Q: The target is ChsH2 C-terminal OB-fold domain-containing protein, from Thermodesulfobacteriota.
Target sequence: MAEISDKDEVLFPELFNVDKEGRVRLVAGYSKESNNWTFPKYLADPVSFSDEVEERLLSPTGELHSFTVVRRSMPEFPVPYALALVDFPEGVRVMAQVETNDPEGLKIGQRMGVTVGTVKKSKDGKDVKSYKFVPVNN
Starting binder sequence: SEDFFLYLLLAVQQVLNAAQQKGIDKEKIKEEVEEVFEIMKENSKDDPEKSELLEELKEDILKLIDAMN

Backbone model:
């Protein structure tokens, strides 16, 4: 499902990982000292103030906490789209667009995975891709 | 213009991170998001259409935050 070609412009490529099967996970910071997670990774852990922060992947799914449907935006952002807050098991809340044909049909509490998809158009009209949430069926 | 989406997403995400780390309540989060948007609107004041759209997006993000528990 997640498709990135060499021709695609990618926004925030450092914030997500795509494995060879096309599965997408967000890249977070983790401190062993405090057991604290952040997204994105900070240079130092805000809890312990340690600079021993390492990259780790967030869980592949989280829970939809809240969303809104954006119906008017700059021309480079096709509307409508859903903008969501998703809670990951690591205690990190992340905001992103949702990849869905039915933004109005999202349900608070549903499982959400991570994918790569178009988040905006460039000035040349080409897709700009980045991480997005996607509903996951149980 | 290409920087707009990048700056907005990162700024709002960092407000959310700070709220989780410090236990900042919903009303403080909303205030900080409003401050982010005021800066962006000031940088776009020569473009009234962009300023209006920023206000609409701000209201959508504030609704998103207001829906938090």
């Amino acid at each position: 499902m997640a498709e990135i070609s060499d021709k695609d412009e990618v926004l925030f490529p450092e914030l997500f990982n795509v494995d060879k099967e096309g599965r997408v996970r967000l890249v977070a910071g983790y401190s062993k000292e405090s057991n604290n997670w952040t997204f994105p990774k900070y240079l130092a852990d805000p809890v312990s103030f340690s600079d021993e922060v390492e990259e780790r992947l967030l869980s592949p799914t989280g829970e939809l906490h809240s969303f809104t449907v954006v119906r008017r935006s700059m021309p480079e952002f096709p509307v409508p789209y859903a903008l969501a807050l998703v809670d990951f098991p690591e205690g990190v809340r992340v905001m992103a667009q949702v990849e869905t044909n039915d933004p109005e049909g999202l349900k608070i509490g549903q499982r959400m995975g991570v994918t790569v998809g178009t988040v905006k158009k460039s000035k040349d009209g080409k897709d700009v891709k980045s991480y997005k949430f996607v509903p996951v069926n149980n | 213009s290409e920087d707009f989406f990048l700056y907005l997403l990162l700024a709002v995400q960092q407000v959310l991170n700070a709220a989780q780390q410090k236990g900042i309540d919903k009303e403080k989060i909303k205030e900080e998001v409003e401050e982010v948007f005021e800066i962006m609107k000031e940088n776009s004041k020569d473009d009234p259409e962009k300023s209006e759209l920023l206000e609409e997006l701000k209201e959508d993000i504030l609704k998103l935050i207001d829906a938090m528990n």
Structures and outcomes alike are computed by modelling the complex, and no experiment has confirmed any of them. On the binder, what does Glu2→Arg + Phe5→Gly + Leu57→Ala do?

A: This candidate strongly underperforms the parent sequence in silico, so the parent stays. Phe5, in helix 1, packs against the target's Leu11, Phe77, Val119 and Lys120; Gly5 only grazes Phe77. Arg2 escapes the like charge of target Glu9 but finds no steady partner, and Ala57 in helix 3 makes only slight contact. Losing the aromatic bulk at position 5 may matter most, though three mutations changed together.

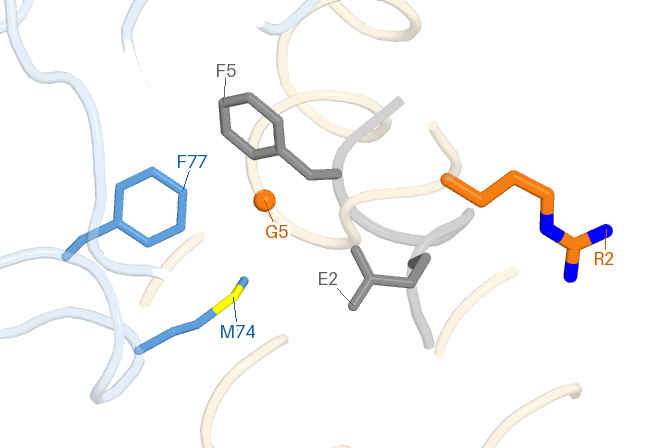
Close-up of Glu2→Arg + Phe5→Gly, the old binder laid onto the new pose, with old side chains gray, new ones orange and target residues Met74 and Phe77 blue. Only one of the repeated predictions is pictured each time, with dashes for its possible hydrogen bonds; the text counts only contacts that most of the models share.

Q: What about Leu64→Met alone, near the end of helix 3?

A: It is predicted to be beneficial and becomes the new parent sequence. Leu64 already packs on the target's Ser66, Phe67, Leu83, Ala84, Leu85 and Met95, and its backbone hydrogen-bonds to Ser66. Met64 keeps all of that and adds Thr68. A longer, flexible hydrophobic side chain probably fills this surface a little better.

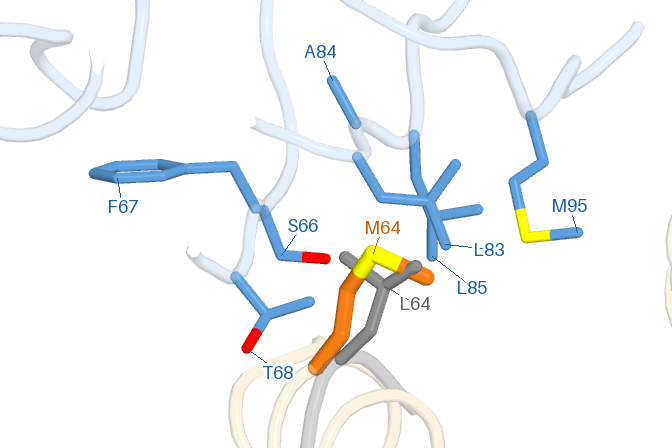
Close-up of Leu64→Met, with target residues Ser66, Phe67, Thr68, Leu83, Ala84, Leu85 and Met95.

Q: On that parent, Glu2→Trp, at the start of helix 1?

A: It is predicted to be neutral, and the parent sequence is kept. Glu2 now forms a salt bridge with target Lys123 and a backbone hydrogen bond to Lys120. Trp2 gives up both and packs on target Met74 instead. One plausible reading is that the new packing offsets the lost charge pairing.

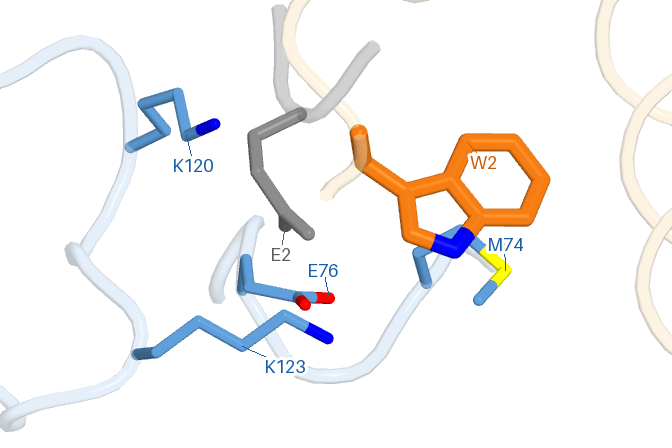
Close-up of Glu2→Trp, with target residues Met74, Glu76, Lys120 and Lys123.

Q: And Phe5→Met + Leu6→Gln + Leu53→Lys + Ala67→Ser?

A: Together they are expected to hurt, and the candidate is dropped. Met5 still packs on target Met74 and Phe77, and Ser67 gains a hydrogen bond to Ser66. But Gln6 keeps Leu11 and Phe12 while losing Val119 and Lys120, and Lys53, in helix 3, keeps Met74 while losing Arg72 and Ser73. Replacing two leucines with polar or charged side chains likely costs packing, but the mutations can't be separated.

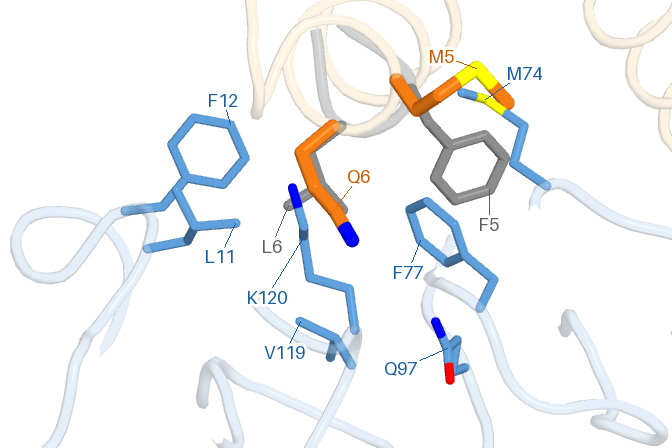
Close-up of Phe5→Met + Leu6→Gln, with target residues Leu11, Phe12, Met74, Phe77, Gln97, Val119 and Lys120.

Q: Next, Glu2→Ala + Phe5→Tyr + Leu10→Gln, all in helix 1?

A: This candidate outperforms the parent sequence in silico and replaces it. Ala2 loses the contacts with target Lys120 and Lys123. Tyr5 still packs on Phe77, exchanging Met74 for Val119, and Gln10 stays against Phe12 as Leu10 did. The contacts alone don't explain the gain, and no single mutation can claim it.

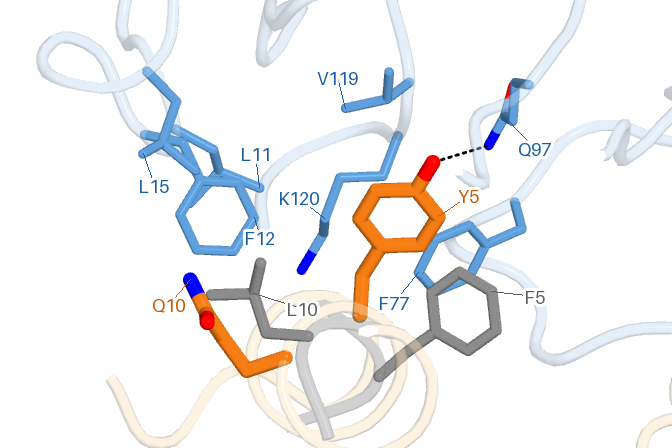
Close-up of Phe5→Tyr + Leu10→Gln, with target residues Leu11, Phe12, Leu15, Phe77, Gln97, Val119 and Lys120.

Q: From there, Asp3→Met + Tyr5→Trp + Gln13→Phe?

A: The combination is computed to be strongly unfavorable, so the parent sequence stands. Asp3 loses its salt bridge with target Lys120, and Trp5 moves from Phe77 and Val119 to Met74. In the middle of helix 1, Gln13 packs on Phe39 while its side chain hydrogen-bonds to the backbone of Arg93 and Met95. Phe13 packs on Phe39, Val94 and Met95 but cannot make those hydrogen bonds, which may be part of the cost.

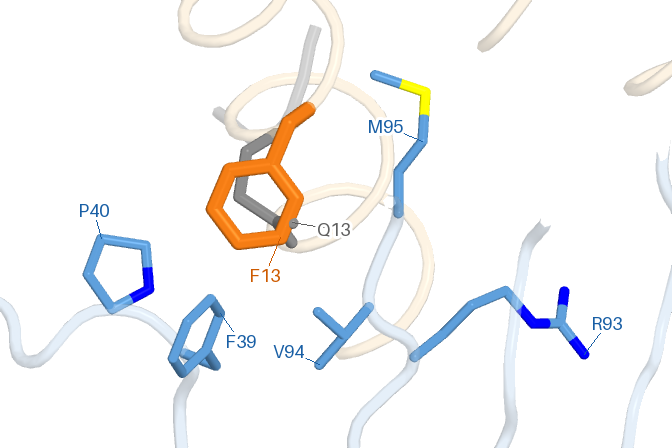
Close-up of Gln13→Phe, with target residues Phe39, Pro40, Arg93, Val94 and Met95.

Q: What does Gln14→Arg do by itself?

A: Very little: it is predicted to be neutral and is not carried forward. Gln14, in helix 1, has no steady target contact, and Arg14 only brushes Tyr42. A side chain at the margin of the interface probably has little to gain or lose.

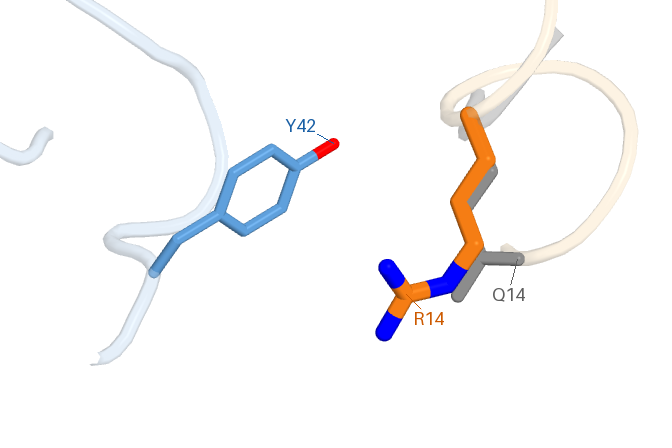
Close-up of Gln14→Arg, with target residue Tyr42.

Q: Then Gln10→Glu + Gln13→Trp + Leu16→Ile?

A: This one is predicted to weaken binding by a large margin, and the parent sequence remains. Glu10 loses target Phe12. Trp13 shifts to Leu15 and Pro40, giving up Phe39 and the hydrogen bonds to the backbone of Arg93 and Met95. Ile16 does gain packing on Arg93. The bulky, largely nonpolar Trp is a poor substitute for Gln's hydrogen bonding, though the blame can't be assigned to it alone.

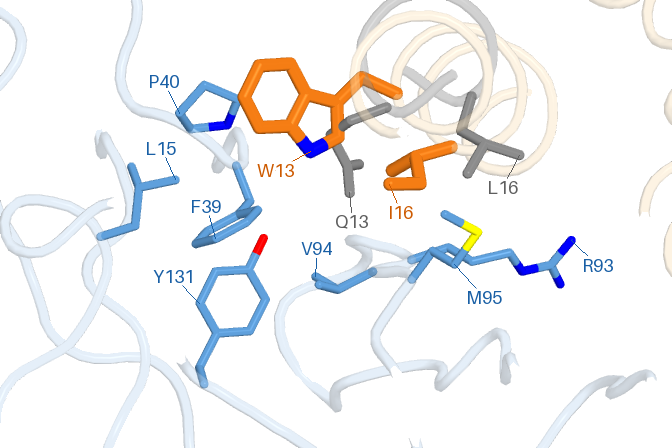
Close-up of Gln13→Trp + Leu16→Ile, with target residues Leu15, Phe39, Pro40, Arg93, Val94, Met95 and Tyr131.

Q: Gln21→Ile, further along helix 1?

A: No real change is expected, and the parent sequence is retained. Both Gln21 and Ile21 pack on the target's Pro46, so polarity appears to matter little here.

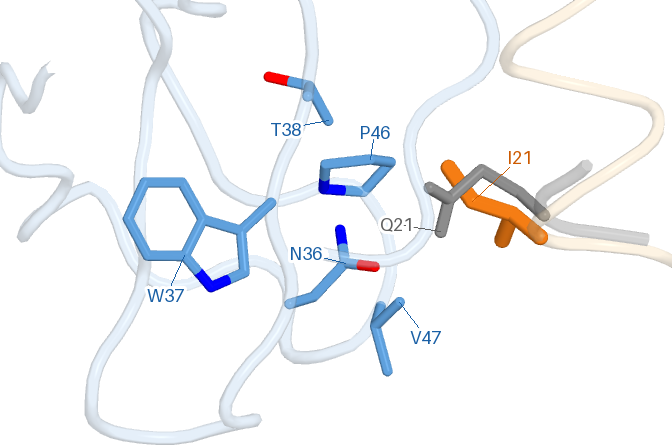
Close-up of Gln21→Ile, with target residues Asn36, Trp37, Thr38, Pro46 and Val47.

Q: How about Leu9→Trp + Gln10→Leu + Glu56→Trp + Met64→Thr?

A: It underperforms drastically in silico and is set aside. The model gives no trustworthy pose, so new contacts can't be read. At stake are Leu9 and Gln10 against target Phe12, Glu56's salt bridge with Arg72 from helix 3, and Met64's broad packing. Short, polar Thr64 would probably fill less of that surface, but the failure belongs to the whole set.

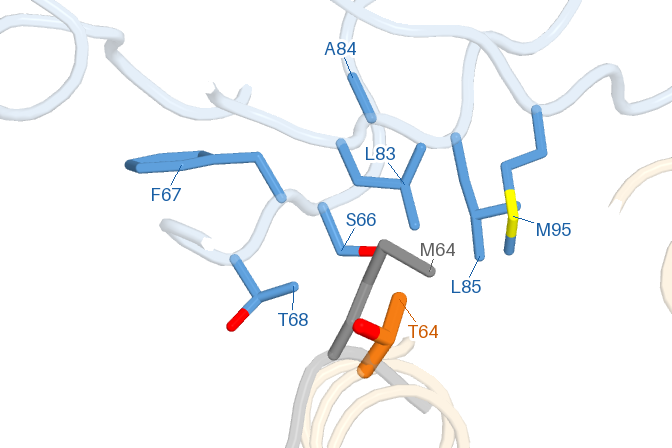
Close-up of Met64→Thr, with target residues Ser66, Phe67, Thr68, Leu83, Ala84, Leu85 and Met95.

Q: And Leu9→Pro + Lys50→Arg + Leu53→Ala?

A: The set is computed to be about neutral; the parent sequence stays. Pro9 packs on target Met95 instead of Phe12, Ala53 keeps only Ser73, and Arg50, in helix 3, adds a salt bridge with Glu76. Elsewhere, Tyr7 gains Leu11, Phe77 and Val119, while Asp3 loses its salt bridge with Lys120. Gains and losses may simply balance.

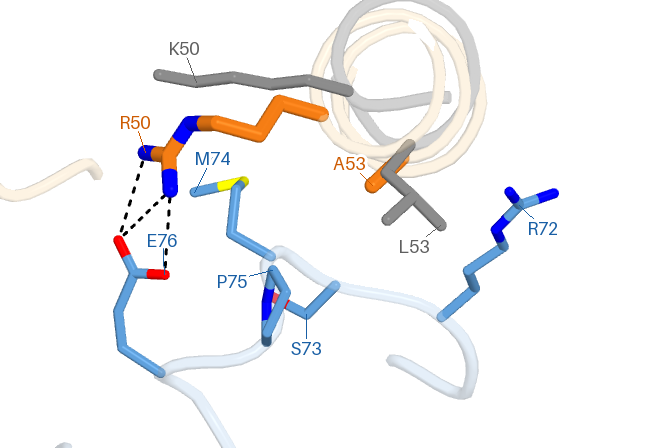
Close-up of Lys50→Arg + Leu53→Ala, with target residues Arg72, Ser73, Met74, Pro75 and Glu76.

Q: Now Gln14→Arg + Asn17→Thr + Glu38→Asp + Lys50→Ser?

A: This candidate is predicted to strengthen binding, and it becomes the parent sequence. Thr17, in helix 1, keeps the side-chain hydrogen bond to the backbone of target Phe39 and packs on Thr38 and Tyr42, though Asn17's hydrogen bond to Tyr42 goes. Arg14 touches Pro40 and Tyr42 lightly, Asp38 in helix 2 touches nothing, and Ser50 nearly releases Met74. Thr17's mix of methyl and hydroxyl may suit this spot, but the credit is shared.

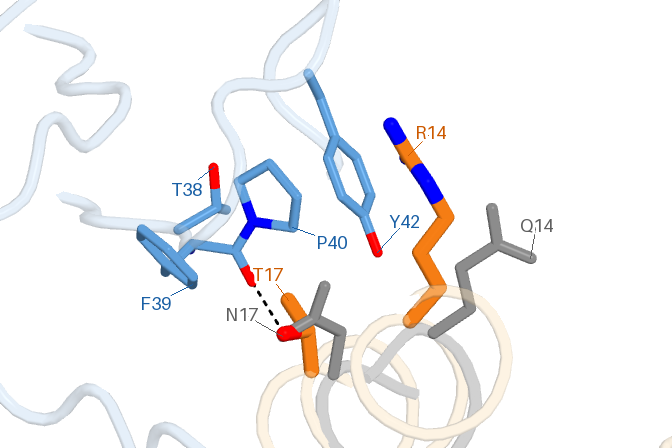
Close-up of Gln14→Arg + Asn17→Thr, with target residues Thr38, Phe39, Pro40 and Tyr42.

Q: On this new parent, Tyr7→Lys alone?

A: It is predicted to be deleterious, so Tyr7 is retained. Tyr7 packs on target Phe12 from helix 1; Lys7 has no steady contact. Nearby, Ala2 loses Glu76 and Phe77, and Leu6 loses Val119. A charged, non-aromatic side chain is probably a poor partner for Phe12.

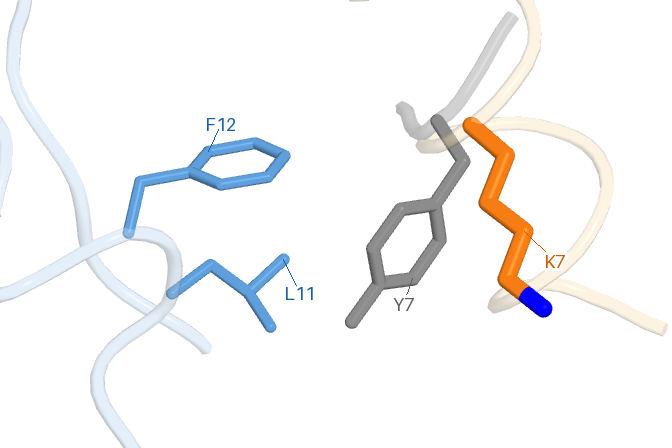
Close-up of Tyr7→Lys, with target residues Leu11 and Phe12.

Q: Leu6→Ile + Gln20→Leu + Ser44→Asp?

A: Together they are expected to hurt badly, and the parent sequence holds. Leu6 packs on target Leu11, Phe12, Phe77, Val119 and Lys120; Ile6 keeps only the first two. Leu20 packs on Val92 and Arg93 but loses Gln20's hydrogen bond to the backbone of Arg93. Asp44, in helix 2, scarcely meets Met74. The differently branched Ile6 may reach less of its pocket, though its share is unknown.

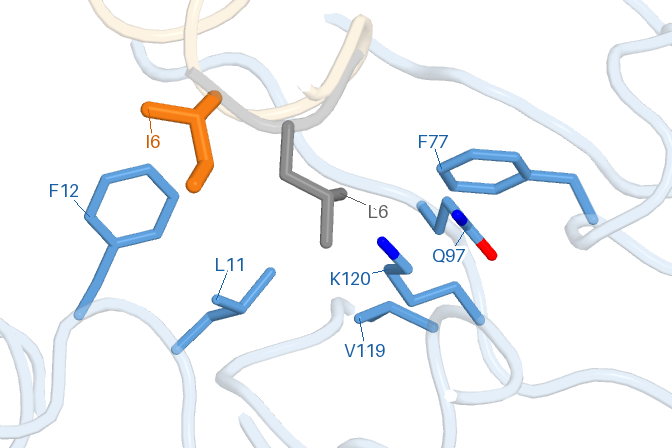
Close-up of Leu6→Ile, with target residues Leu11, Phe12, Phe77, Gln97, Val119 and Lys120.

Q: Ala2→Gln + Asp3→Ser + Met64→Val?

A: The prediction is strongly unfavorable, and nothing is carried forward. Gln2 loses target Glu76 and Phe77, and Ser3 loses the salt bridge with Lys120. Val64 keeps its backbone hydrogen bond to Ser66 but no longer packs on Ser66, Ala84 or Met95. Its shorter side chain plausibly covers less, but it is only one of three changes.

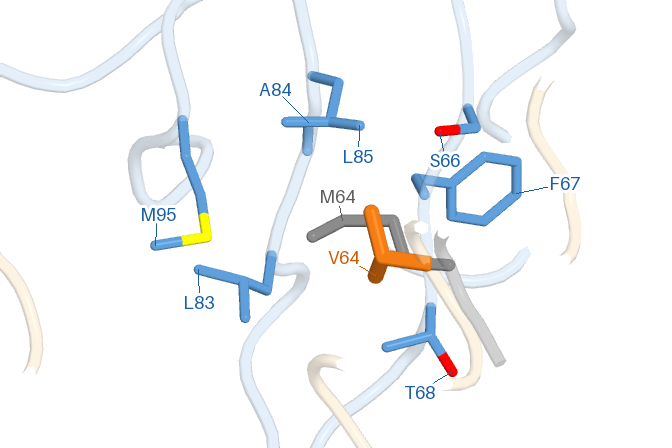
Close-up of Met64→Val, with target residues Ser66, Phe67, Thr68, Leu83, Ala84, Leu85 and Met95.

Q: Phe4→Tyr + Thr17→Leu + Glu56→Trp?

A: It falls far short of the parent sequence in silico. Tyr4 gains target Met74, and Leu17 still packs on Thr38 and Tyr42, but the hydrogen bond to the backbone of Phe39 is gone. Trp56 packs on Arg72 without Glu56's salt bridge, and Glu52 loses its own salt bridge with Arg72. Trading polar and charged partners for hydrophobic ones is a likely cost, shared in unknown proportion.

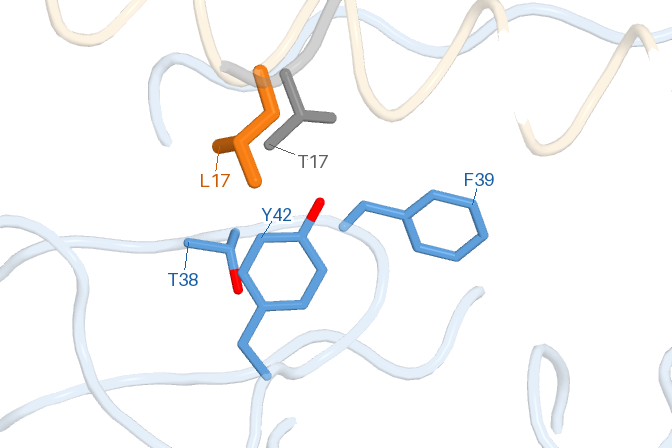
Close-up of Thr17→Leu, with target residues Thr38, Phe39 and Tyr42.

Q: Last, Ala2→Tyr + Tyr7→Glu + Gln10→Asn?

A: This candidate is predicted to weaken binding, and the parent sequence is kept. Tyr2 and Glu7 have no steady target contact, so Ala2's packing on Glu76 and Phe77 and Tyr7's on Phe12 both vanish. Asn10 barely reaches Phe12 and loses Gln10's hydrogen bond to Tyr131. Asn's shorter side chain may explain that last loss, but not the whole result.

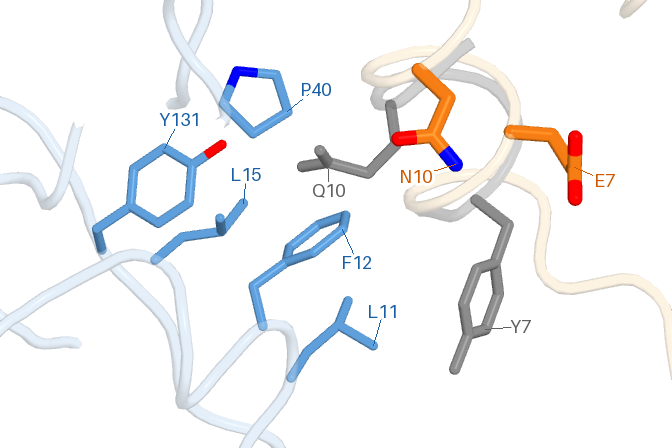
Close-up of Tyr7→Glu + Gln10→Asn, with target residues Leu11, Phe12, Leu15, Pro40 and Tyr131.

Q: Which design is best overall?

A: The best is the parent sequence set by Gln14→Arg + Asn17→Thr + Glu38→Asp + Lys50→Ser, which also carries Leu64→Met and Glu2→Ala + Phe5→Tyr + Leu10→Gln. It is predicted to be far better than the start.
Final binder sequence: SADFYLYLLQAVQRVLTAAQQKGIDKEKIKEEVEEVFDIMKENSKDDPESSELLEELKEDILKMIDAMN

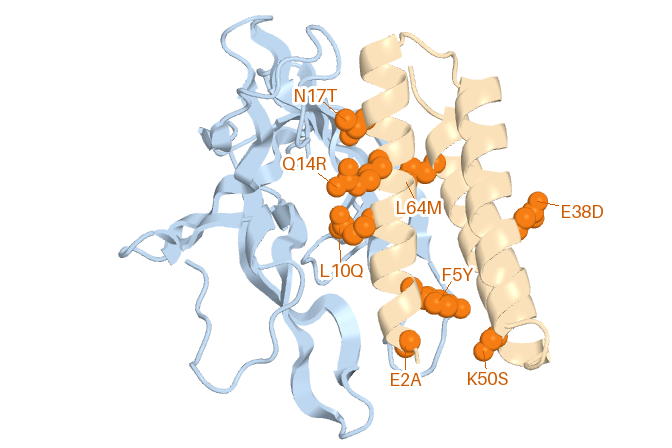
The whole final complex, target pale blue and binder pale orange, with side chains that differ from the start as orange spheres.

Q: So what does this target want from a binder?

A: The predictions favor a helix 1 that mixes hydrophobic packing with precise hydrogen bonding. Leu6 and aromatic residues at 5 and 7 cover the target's Leu11, Phe12, Phe77 and Val119. Only Tyr7→Lys was tested alone there, so avoiding charge at 7 is the firmest of these lessons. Gln13 suits the exposed backbone of Arg93 and Met95; Phe and Trp lose those hydrogen bonds, and both appear in poor combinations. Thr17 pairs light packing with a hydrogen bond to Phe39's backbone, which Leu cannot make.

On helix 3, position 64 wants a long, flexible hydrophobic side chain: Met beats Leu on its own, while Val and Thr appear only in failing sets. Glu52 and Glu56 answer the positive charge of target Arg72, and Trp56 features in two poor sets. Some positions look forgiving: Trp2, Arg14 and Ile21 each proved neutral alone in the parent where they were tried. The main things to avoid are charge facing Phe12 and greasy bulk where a side chain must hydrogen-bond, the second with less certainty because those mutations always came in company.